User: The target is the C-deglycosylation enzyme beta subunit from Actinomycetes.

Target sequence: MFRERIIVDDSLAVTPDGYELAVRLPWYRALPVSAIEQLEVTLDGARAPDDAITFEVNGRARTLAEARGDWDDVWYVLDDALVRVAAPAPGPAGGTHELQVVLGVRIPYLPVAGKPLLMTERCTKTMPAKETAA

Starting nanobody, numbered sequentially like the target: EVQLVESGGGLVQTGDSLRLSCAASGSIDGFFMTAWFRQAPGKQRELVARVFNDGVPQYADFAKVRFTISRDTAKQTVYLQMSSLRPEDTAVYYCAVRTEFRAYWGQGTQVTVSS

Co-folded model of the target and the binder:
Amino acid sequence: MFRERIIVDDSLAVTPDGYELAVRLPWYRALPVSAIEQLEVTLDGARAPDDAITFEVNGRARTLAEARGDWDDVWYVLDDALVRVAAPAPGPAGGTHELQVVLGVRIPYLPVAGKPLLMTERCTKTMPAKETAA
Amino acid sequence: EVQLVESGGGLVQTGDSLRLSCAASGSIDGFFMTAWFRQAPGKQRELVARVFNDGVPQYADFAKVRFTISRDTAKQTVYLQMSSLRPEDTAVYYCAVRTEFRAYWGQGTQVTVSS
Repeated sequence: MFRERIIVDDSLAVTPDGYELAVRLPWYRALPVSAIEQLEVTLDGARAPDDAITFEVNGRARTLAEARGDWDDVWYVLDDALVRVAAPAPGPAGGTHELQVVLGVRIPYLPVAGKPLLMTERCTKTMPAKETAA
Repeated sequence: EVQLVESGGGLVQTGDSLRLSCAASGSIDGFFMTAWFRQAPGKQRELVARVFNDGVPQYADFAKVRFTISRDTAKQTVYLQMSSLRPEDTAVYYCAVRTEFRAYWGQGTQVTVSS
């Protein structure tokens, strides 16, 4: 049931450059930010380009490519990551939309065949889009 | 506690090769990740290469062809083999390791590549 935690309910919001949502780590322990291998966001069947996605934890926004070298930072399980997508926004606020997130993370203490487990989880939820404050 | 000491830096000419070494101290088995970073004057530190404990390395684009990261876990040593060096590779090179809870950094070794 951890995958259901990935998308924070009712977090989809329209932004000036696209949209945002909140994402949680689907695990029971904190993990290094550099352990994130994959973050995909799909809105109403339209998959966002990887370079259009940033995520923010601990007050610092980064792309996934930047996260690979983010050696000191940690994503805590109780912290929402703010995920921003620079892509066509959903329609007017108040409509219902389908979000899908795929999150792949390495689990350092669960080796499979001599390497850290890559946990890849998918979450799909429907929710209204709301406006963010300017 | 992990201490990391880099060695093997120096002044070389364009086209030369260097091998950097990083000796890890302490009793850490199976680092989650090990890496090399570099920092040129006035620039942010950037990842050169990293490897999970499975031995499959990942490289920055500038390093993919010319640099090789490797590990000797029995000796707790990390290596960076650099070839076809260019003036743009001039930087302090840092060894780094990551456990699930902590990051450890070496003090750095200077690499200077002249024309």

Reply: No binder here has been made or tested, so all structures and binding effects are predictions.

User: Binder Phe32 and Phe52 both contact target Arg106 and Pro116, while binder Asp54 and Phe101 are peripheral. Does Phe32→Leu + Phe52→Tyr + Asp54→Phe + Phe101→Ala favour complex formation?

Reply: Formation is predicted to be strongly disfavoured, with no reliable pose. Altering both contacting rings may spoil their fit, though no single change can be blamed.

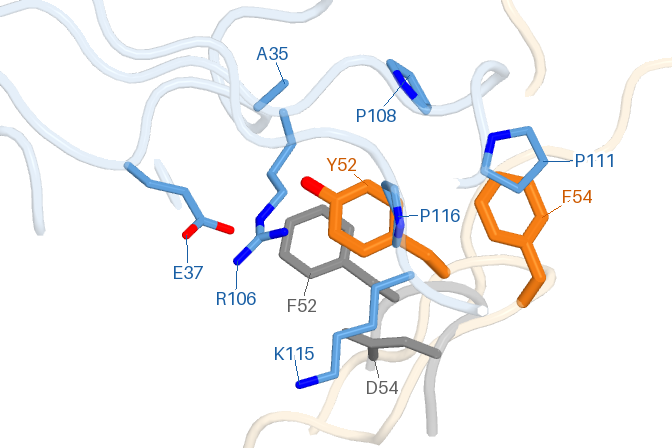
Phe52→Tyr + Asp54→Phe appears near target Arg106 and Pro116, with old side chains gray, new ones orange and target residues blue. These views use one predicted model apiece and draw its polar contacts as dashes; only those that persist from model to model count as bonds in the text.

User: Binder Met33 and Ala96 rest against target Trp71, which binder Tyr104 grazes, and binder Gln58 hydrogen-bonds to target Glu37. Does Met33→Asn + Gln58→Asn + Ala96→Ser + Tyr104→Leu raise binding?

Reply: No, predicted binding falls sharply, leaving no dependable structure. Polar groups probably suit the tryptophan's face poorly, and the shorter Asn58 may miss the glutamate.

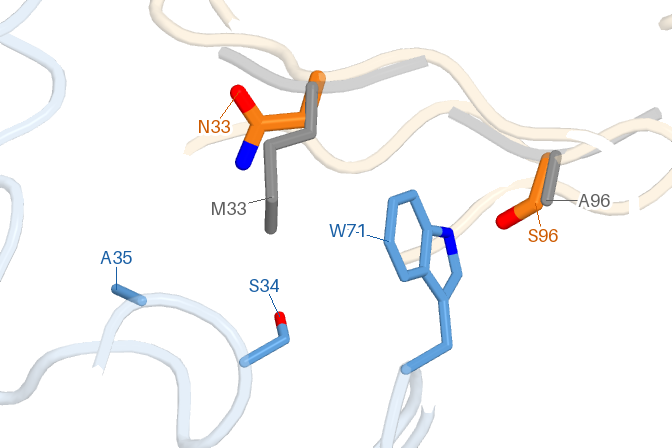
Met33→Asn + Ala96→Ser is overlaid on the baseline's pose beside target Trp71.

User: Binder Arg98 hydrogen-bonds to target Trp71's backbone, and binder Glu100 forms a salt bridge with target Arg29. Does Phe32→Leu + Asp54→Pro + Arg98→Lys + Glu100→Gln improve affinity?

Reply: No, modelled affinity drops steeply, and the mutant's placement is uncertain. These swaps may be less conservative than they look: glutamine lacks glutamate's charge, and lysine lacks arginine's flat hydrogen-bonding group.

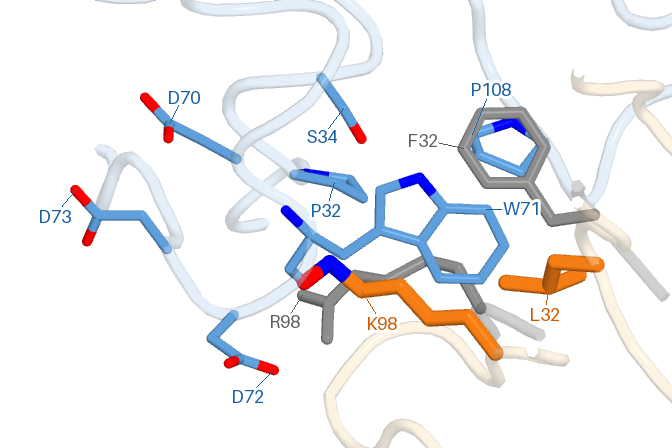
Arg98→Lys + Phe32→Leu appears with target Pro32, Trp71 and Pro108.

User: Binder Thr34 skims target Trp71, and binder Ala103 contacts target Trp71 and Asp72. How does Thr34→Ser + Ala103→Pro affect the favourability of binding?

Reply: It goes down in the prediction. Ser34 still skims the tryptophan, but Pro103 keeps only the aspartate contact, which may explain the decline.

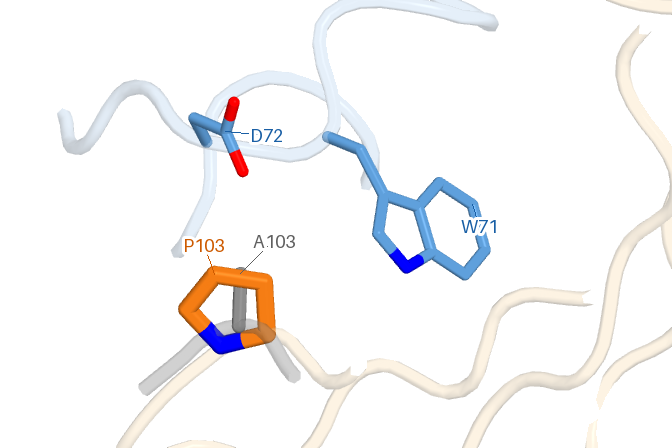
Ala103→Pro appears beside target Trp71 and Asp72.

User: Binder Met33, Ala35 and Val97 all meet target Trp71, the last through its backbone. Is Phe32→Tyr + Met33→Phe + Ala35→Gly + Val97→Arg a help or a hindrance?

Reply: A predicted hindrance. Tyr32 loses target Ala35, Arg106 and Pro116. Phe33 still contacts the tryptophan, but binder Gly35, Arg97 and Trp105 loosen their hold, suggesting a distorted pocket.

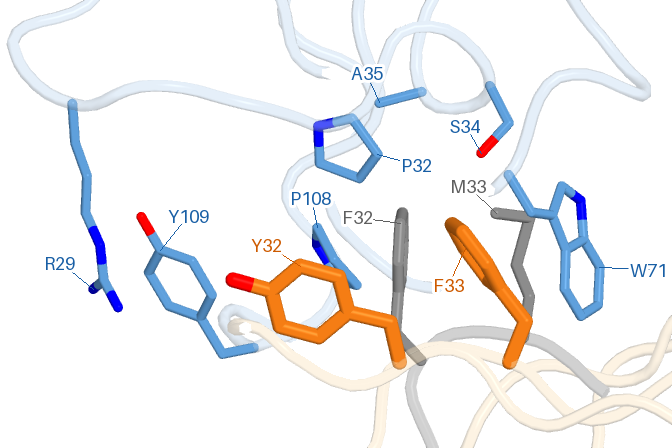
Phe32→Tyr + Met33→Phe appears with target Pro32, Trp71 and Pro108.

User: Binder Phe52 lies against target Glu37, Arg106 and Pro116, and binder Asp54 brushes target Gly114. Is complex formation favoured by Phe52→Lys + Asp54→Leu?

Reply: It is computed to be heavily disfavoured, and no trustworthy pose emerges. The mutant loses a ring and becomes more positive near target Arg106 and Lys115, either of which could hurt.

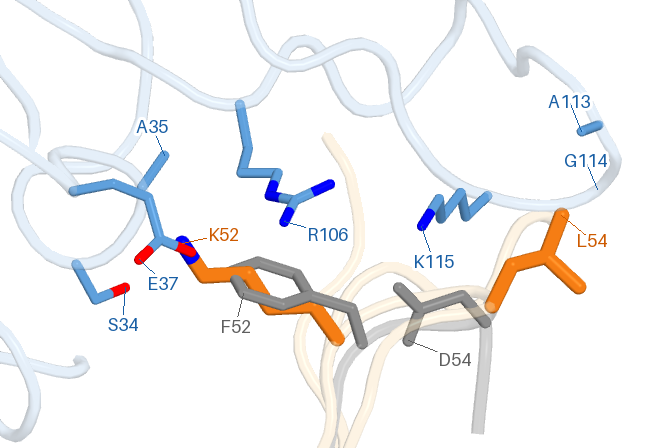
Phe52→Lys + Asp54→Leu is overlaid on the baseline's pose near target Arg106 and Gly114.

User: Binder Arg98 and Ala103 both press against target Trp71. Say whether Arg98→Glu + Ala103→Val raises binding.

Reply: It doesn't; expected binding is far lower, with no settled arrangement. Glutamate may be repelled by target Asp72 and Asp73, and valine may crowd the tryptophan.

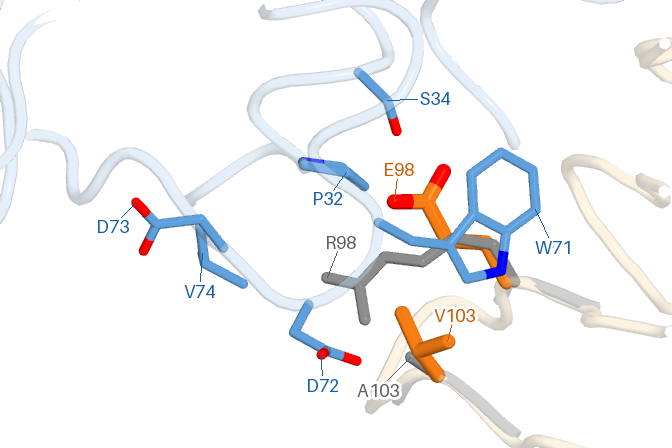
Arg98→Glu + Ala103→Val is overlaid on the baseline's pose beside target Trp71 and Asp72.

User: Binder Arg50 and Gln58 bond to target Glu37, while binder Ala96 and Arg98 contact target Trp71. Does Arg50→Trp + Gln58→Trp + Ala96→Tyr + Arg98→Val improve affinity?

Reply: No, predicted affinity plunges, and the complex cannot be modelled confidently. Bulky rings probably overfill the site while dismantling its polar network, including Arg50's hydrogen bonds to the target backbone.

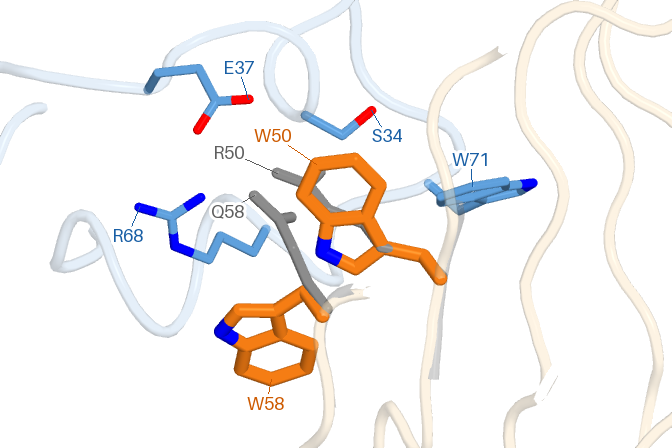
Arg50→Trp + Gln58→Trp is overlaid on the baseline's pose near target Glu37 and Arg68.

User: Binder Phe32 and Glu100 share target Pro108, while binder Thr34 and Val97 border target Trp71. How does Phe32→Tyr + Thr34→Ile + Val97→Thr + Glu100→Asp affect favourability?

Reply: Computed favourability goes down, despite a new backbone bond to target Gly114. Asp100 preserves the salt bridge, so likelier causes are Thr97 losing its backbone bond and Tyr32 leaving target Pro32, Ala35 and Arg106.

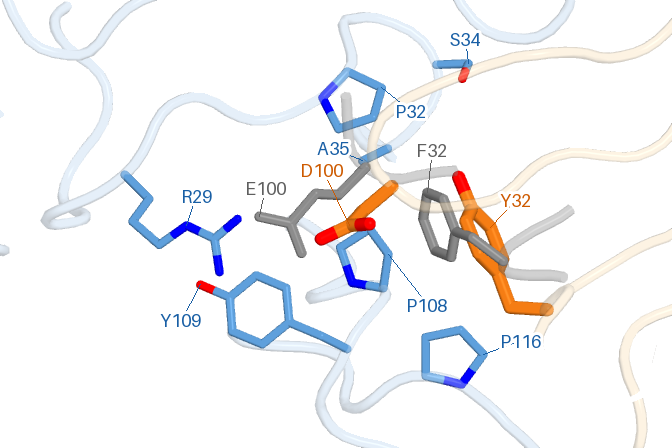
Phe32→Tyr + Glu100→Asp appears with target Arg29, Pro108 and Tyr109.

User: Besides pairing with target Arg29, binder Glu100 lies along target Pro108 and Tyr109. What is the verdict on Phe32→Thr + Glu100→Trp?

Reply: A major hindrance in the prediction, with no credible pose. Tryptophan cannot form the salt bridge, and threonine is probably too small to replace the ring.

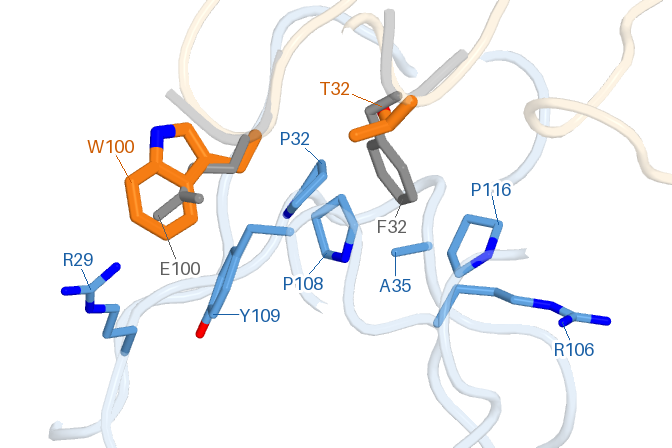
Phe32→Thr + Glu100→Trp appears near target Arg29 and Pro108.

User: Binder Thr34 grazes target Trp71, and binder Val56 has no consistent contact. Does Thr34→Ser + Val56→Thr favour complex formation?

Reply: Formation is predicted to be favoured, making this mutant the baseline. Binder Thr56 and Phe52 now reach target Lys115, and binder Asp54 bonds backbone to backbone with target Gly114. These gains apparently outweigh losses that include binder Val97's backbone bond.

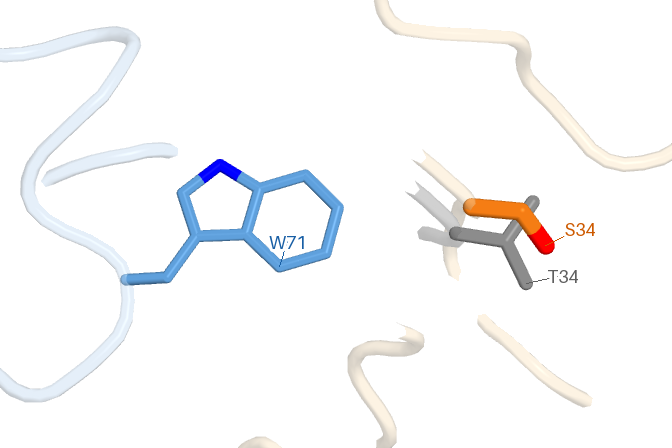
Thr34→Ser appears beside target Trp71.

User: Binder Phe32 now touches target Ala35, Arg106, Pro108 and Pro116, and binder Ala103 touches target Trp71. Does Phe32→Glu + Ala103→Met raise binding?

Reply: No, modelled binding is much lower and the pose unresolved. A charge probably sits badly among the prolines, and methionine may be too long.

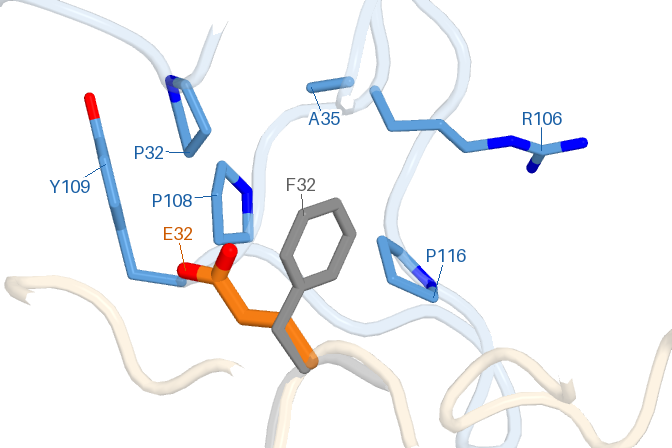
Phe32→Glu is overlaid on the baseline's pose near target Pro108 and Pro116.

User: Binder Phe32 covers those prolines, while binder Ser34 only brushes target Trp71. Does Phe32→Val + Ser34→Tyr improve affinity?

Reply: No, expected affinity drops greatly, without a reliable structure. Valine may not span the patch, and tyrosine could disturb the nanobody's own packing.

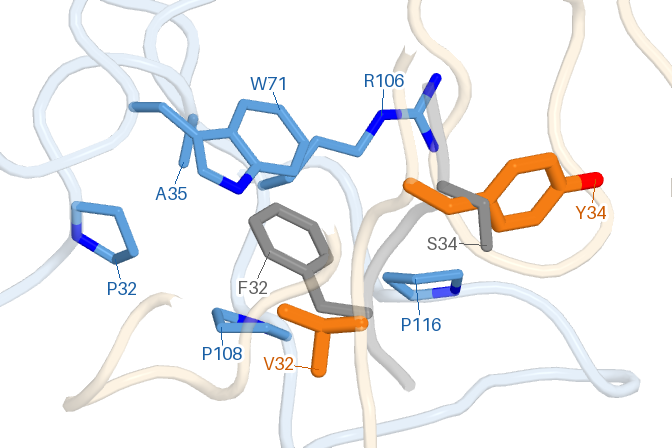
Phe32→Val + Ser34→Tyr appears with target Trp71, Pro108 and Pro116.

User: Binder Ala35 and Ala103 both sit against target Trp71. How does Ala35→Leu + Ala103→Val affect favourability?

Reply: Predicted favourability goes far down, and no convincing complex results. The alanines probably leave room for the tryptophan that branched side chains take away.

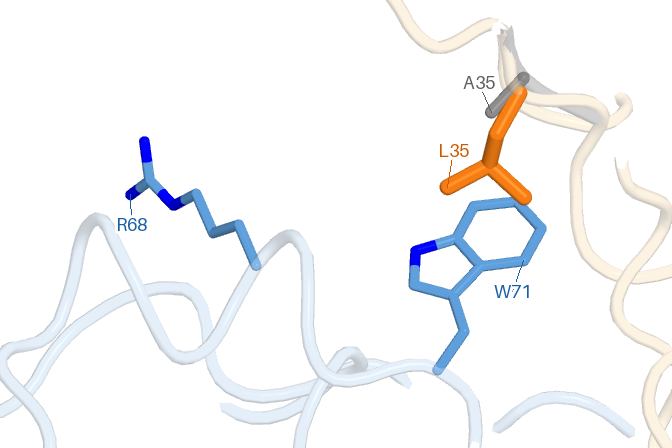
Ala35→Leu is overlaid on the baseline's pose beside target Arg68 and Trp71.

User: Binder Phe31 has no stable contact, and binder Val97 skims target Trp71. Does Phe31→Tyr + Val97→Lys help or hinder?

Reply: It is predicted to help and becomes the baseline. Neither new side chain gains contacts, so the effect may be indirect. Binder Asn53 adds a backbone bond to target Gly114, while binder Phe32 trades target Ala35 and Arg106 for target Pro32.

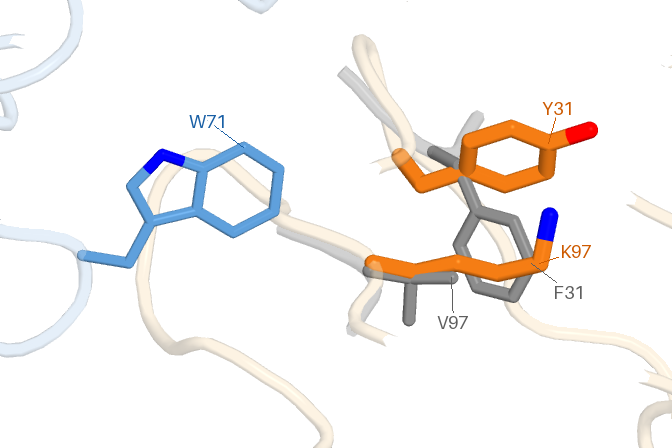
Phe31→Tyr + Val97→Lys appears with target Trp71.

User: Binder Gly30 and Pro57 lack lasting contacts, while binder Lys97 and Thr99 graze target Trp71 and Pro32, respectively. Is formation favoured by Gly30→Arg + Pro57→Ala + Lys97→Val + Thr99→Asp?

Reply: It is favoured in the prediction, so this mutant, with Val97 restored, becomes the baseline. The contacts don't explain why: none is gained, and binder Trp105 packs less against target Asp72.

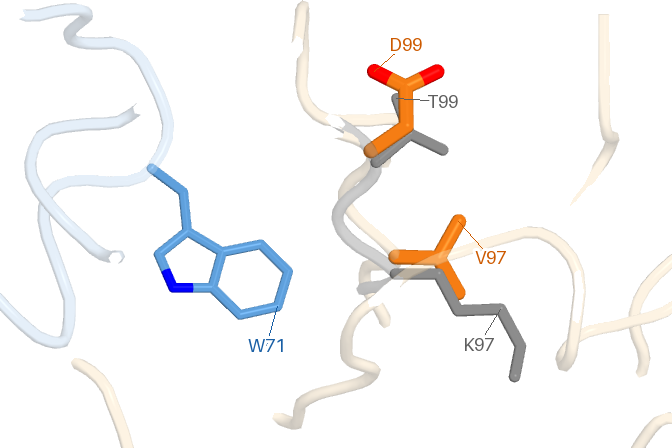
Lys97→Val + Thr99→Asp appears with target Trp71.

User: Binder Thr56 contacts target Lys115, while binder Asp29, Ser34 and Ala57 touch little or nothing. Does Asp29→Ser + Ser34→Met + Thr56→Val + Ala57→Ile raise binding?

Reply: No, computed binding falls a long way, although binder Asp54 gains a salt bridge with target Arg106. Binder Val56 and Phe52 both lose target Lys115, suggesting that threonine helps seat this loop, though it is never changed alone.

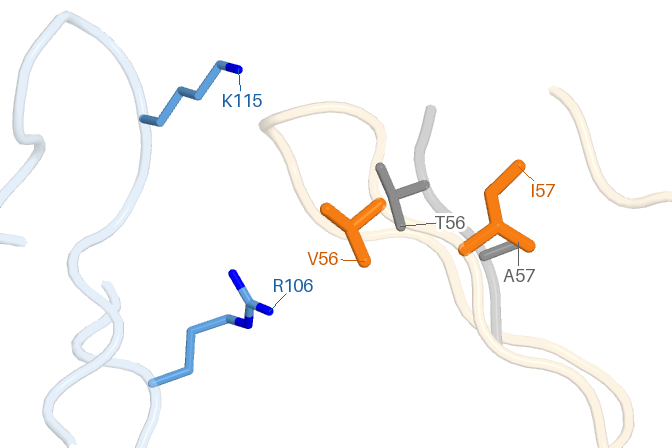
Thr56→Val + Ala57→Ile appears near target Arg106 and Lys115.

User: Which design is best overall?

Reply: The current baseline, carrying Gly30→Arg + Phe31→Tyr + Thr34→Ser + Val56→Thr + Pro57→Ala + Thr99→Asp. It is predicted to bind far better than the start, with a confidently modelled interface.

Its sequence: EVQLVESGGGLVQTGDSLRLSCAASGSIDRYFMSAWFRQAPGKQRELVARVFNDGTAQYADFAKVRFTISRDTAKQTVYLQMSSLRPEDTAVYYCAVRDEFRAYWGQGTQVTVSS

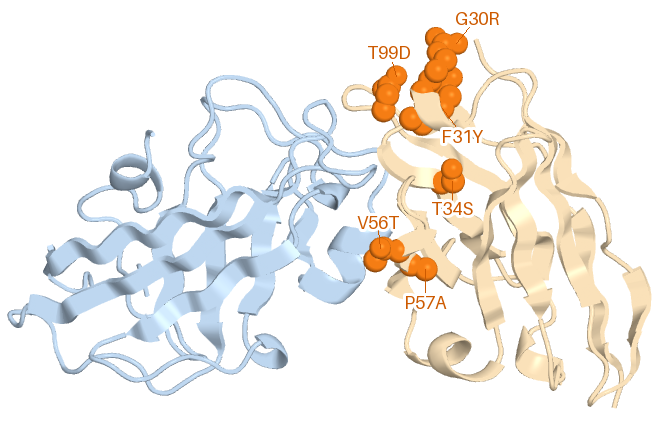
The whole complex shows the target in pale blue and the binder in pale orange, with side chains that differ from the start as orange spheres.

User: What does this target want from a binder?

Reply: The predictions favour keeping the core and adjusting its edges, though every mutant combines changes, so individual roles are inferred.

Target Trp71 wants a pocket with small alanines at binder positions 35, 96 and 103, lined by binder Met33, Phe37, Arg98 and Trp105. The target's proline-rich patch suits the plain aromatic rings of binder Phe32 and Phe52. Binder Arg50 and Gln58 supply polar partners for target Glu37, and an acid at binder position 100 matches target Arg29.

At the edge, the predictions favour a small, polar threonine at binder position 56 against target Lys115, plus backbone bonds from binder Asn53 and Asp54 to target Gly114. They disfavour crowding the tryptophan pocket, replacing binder Phe32 or Phe52 even with tyrosine, and removing or reversing the charges at binder positions 50, 98 and 100.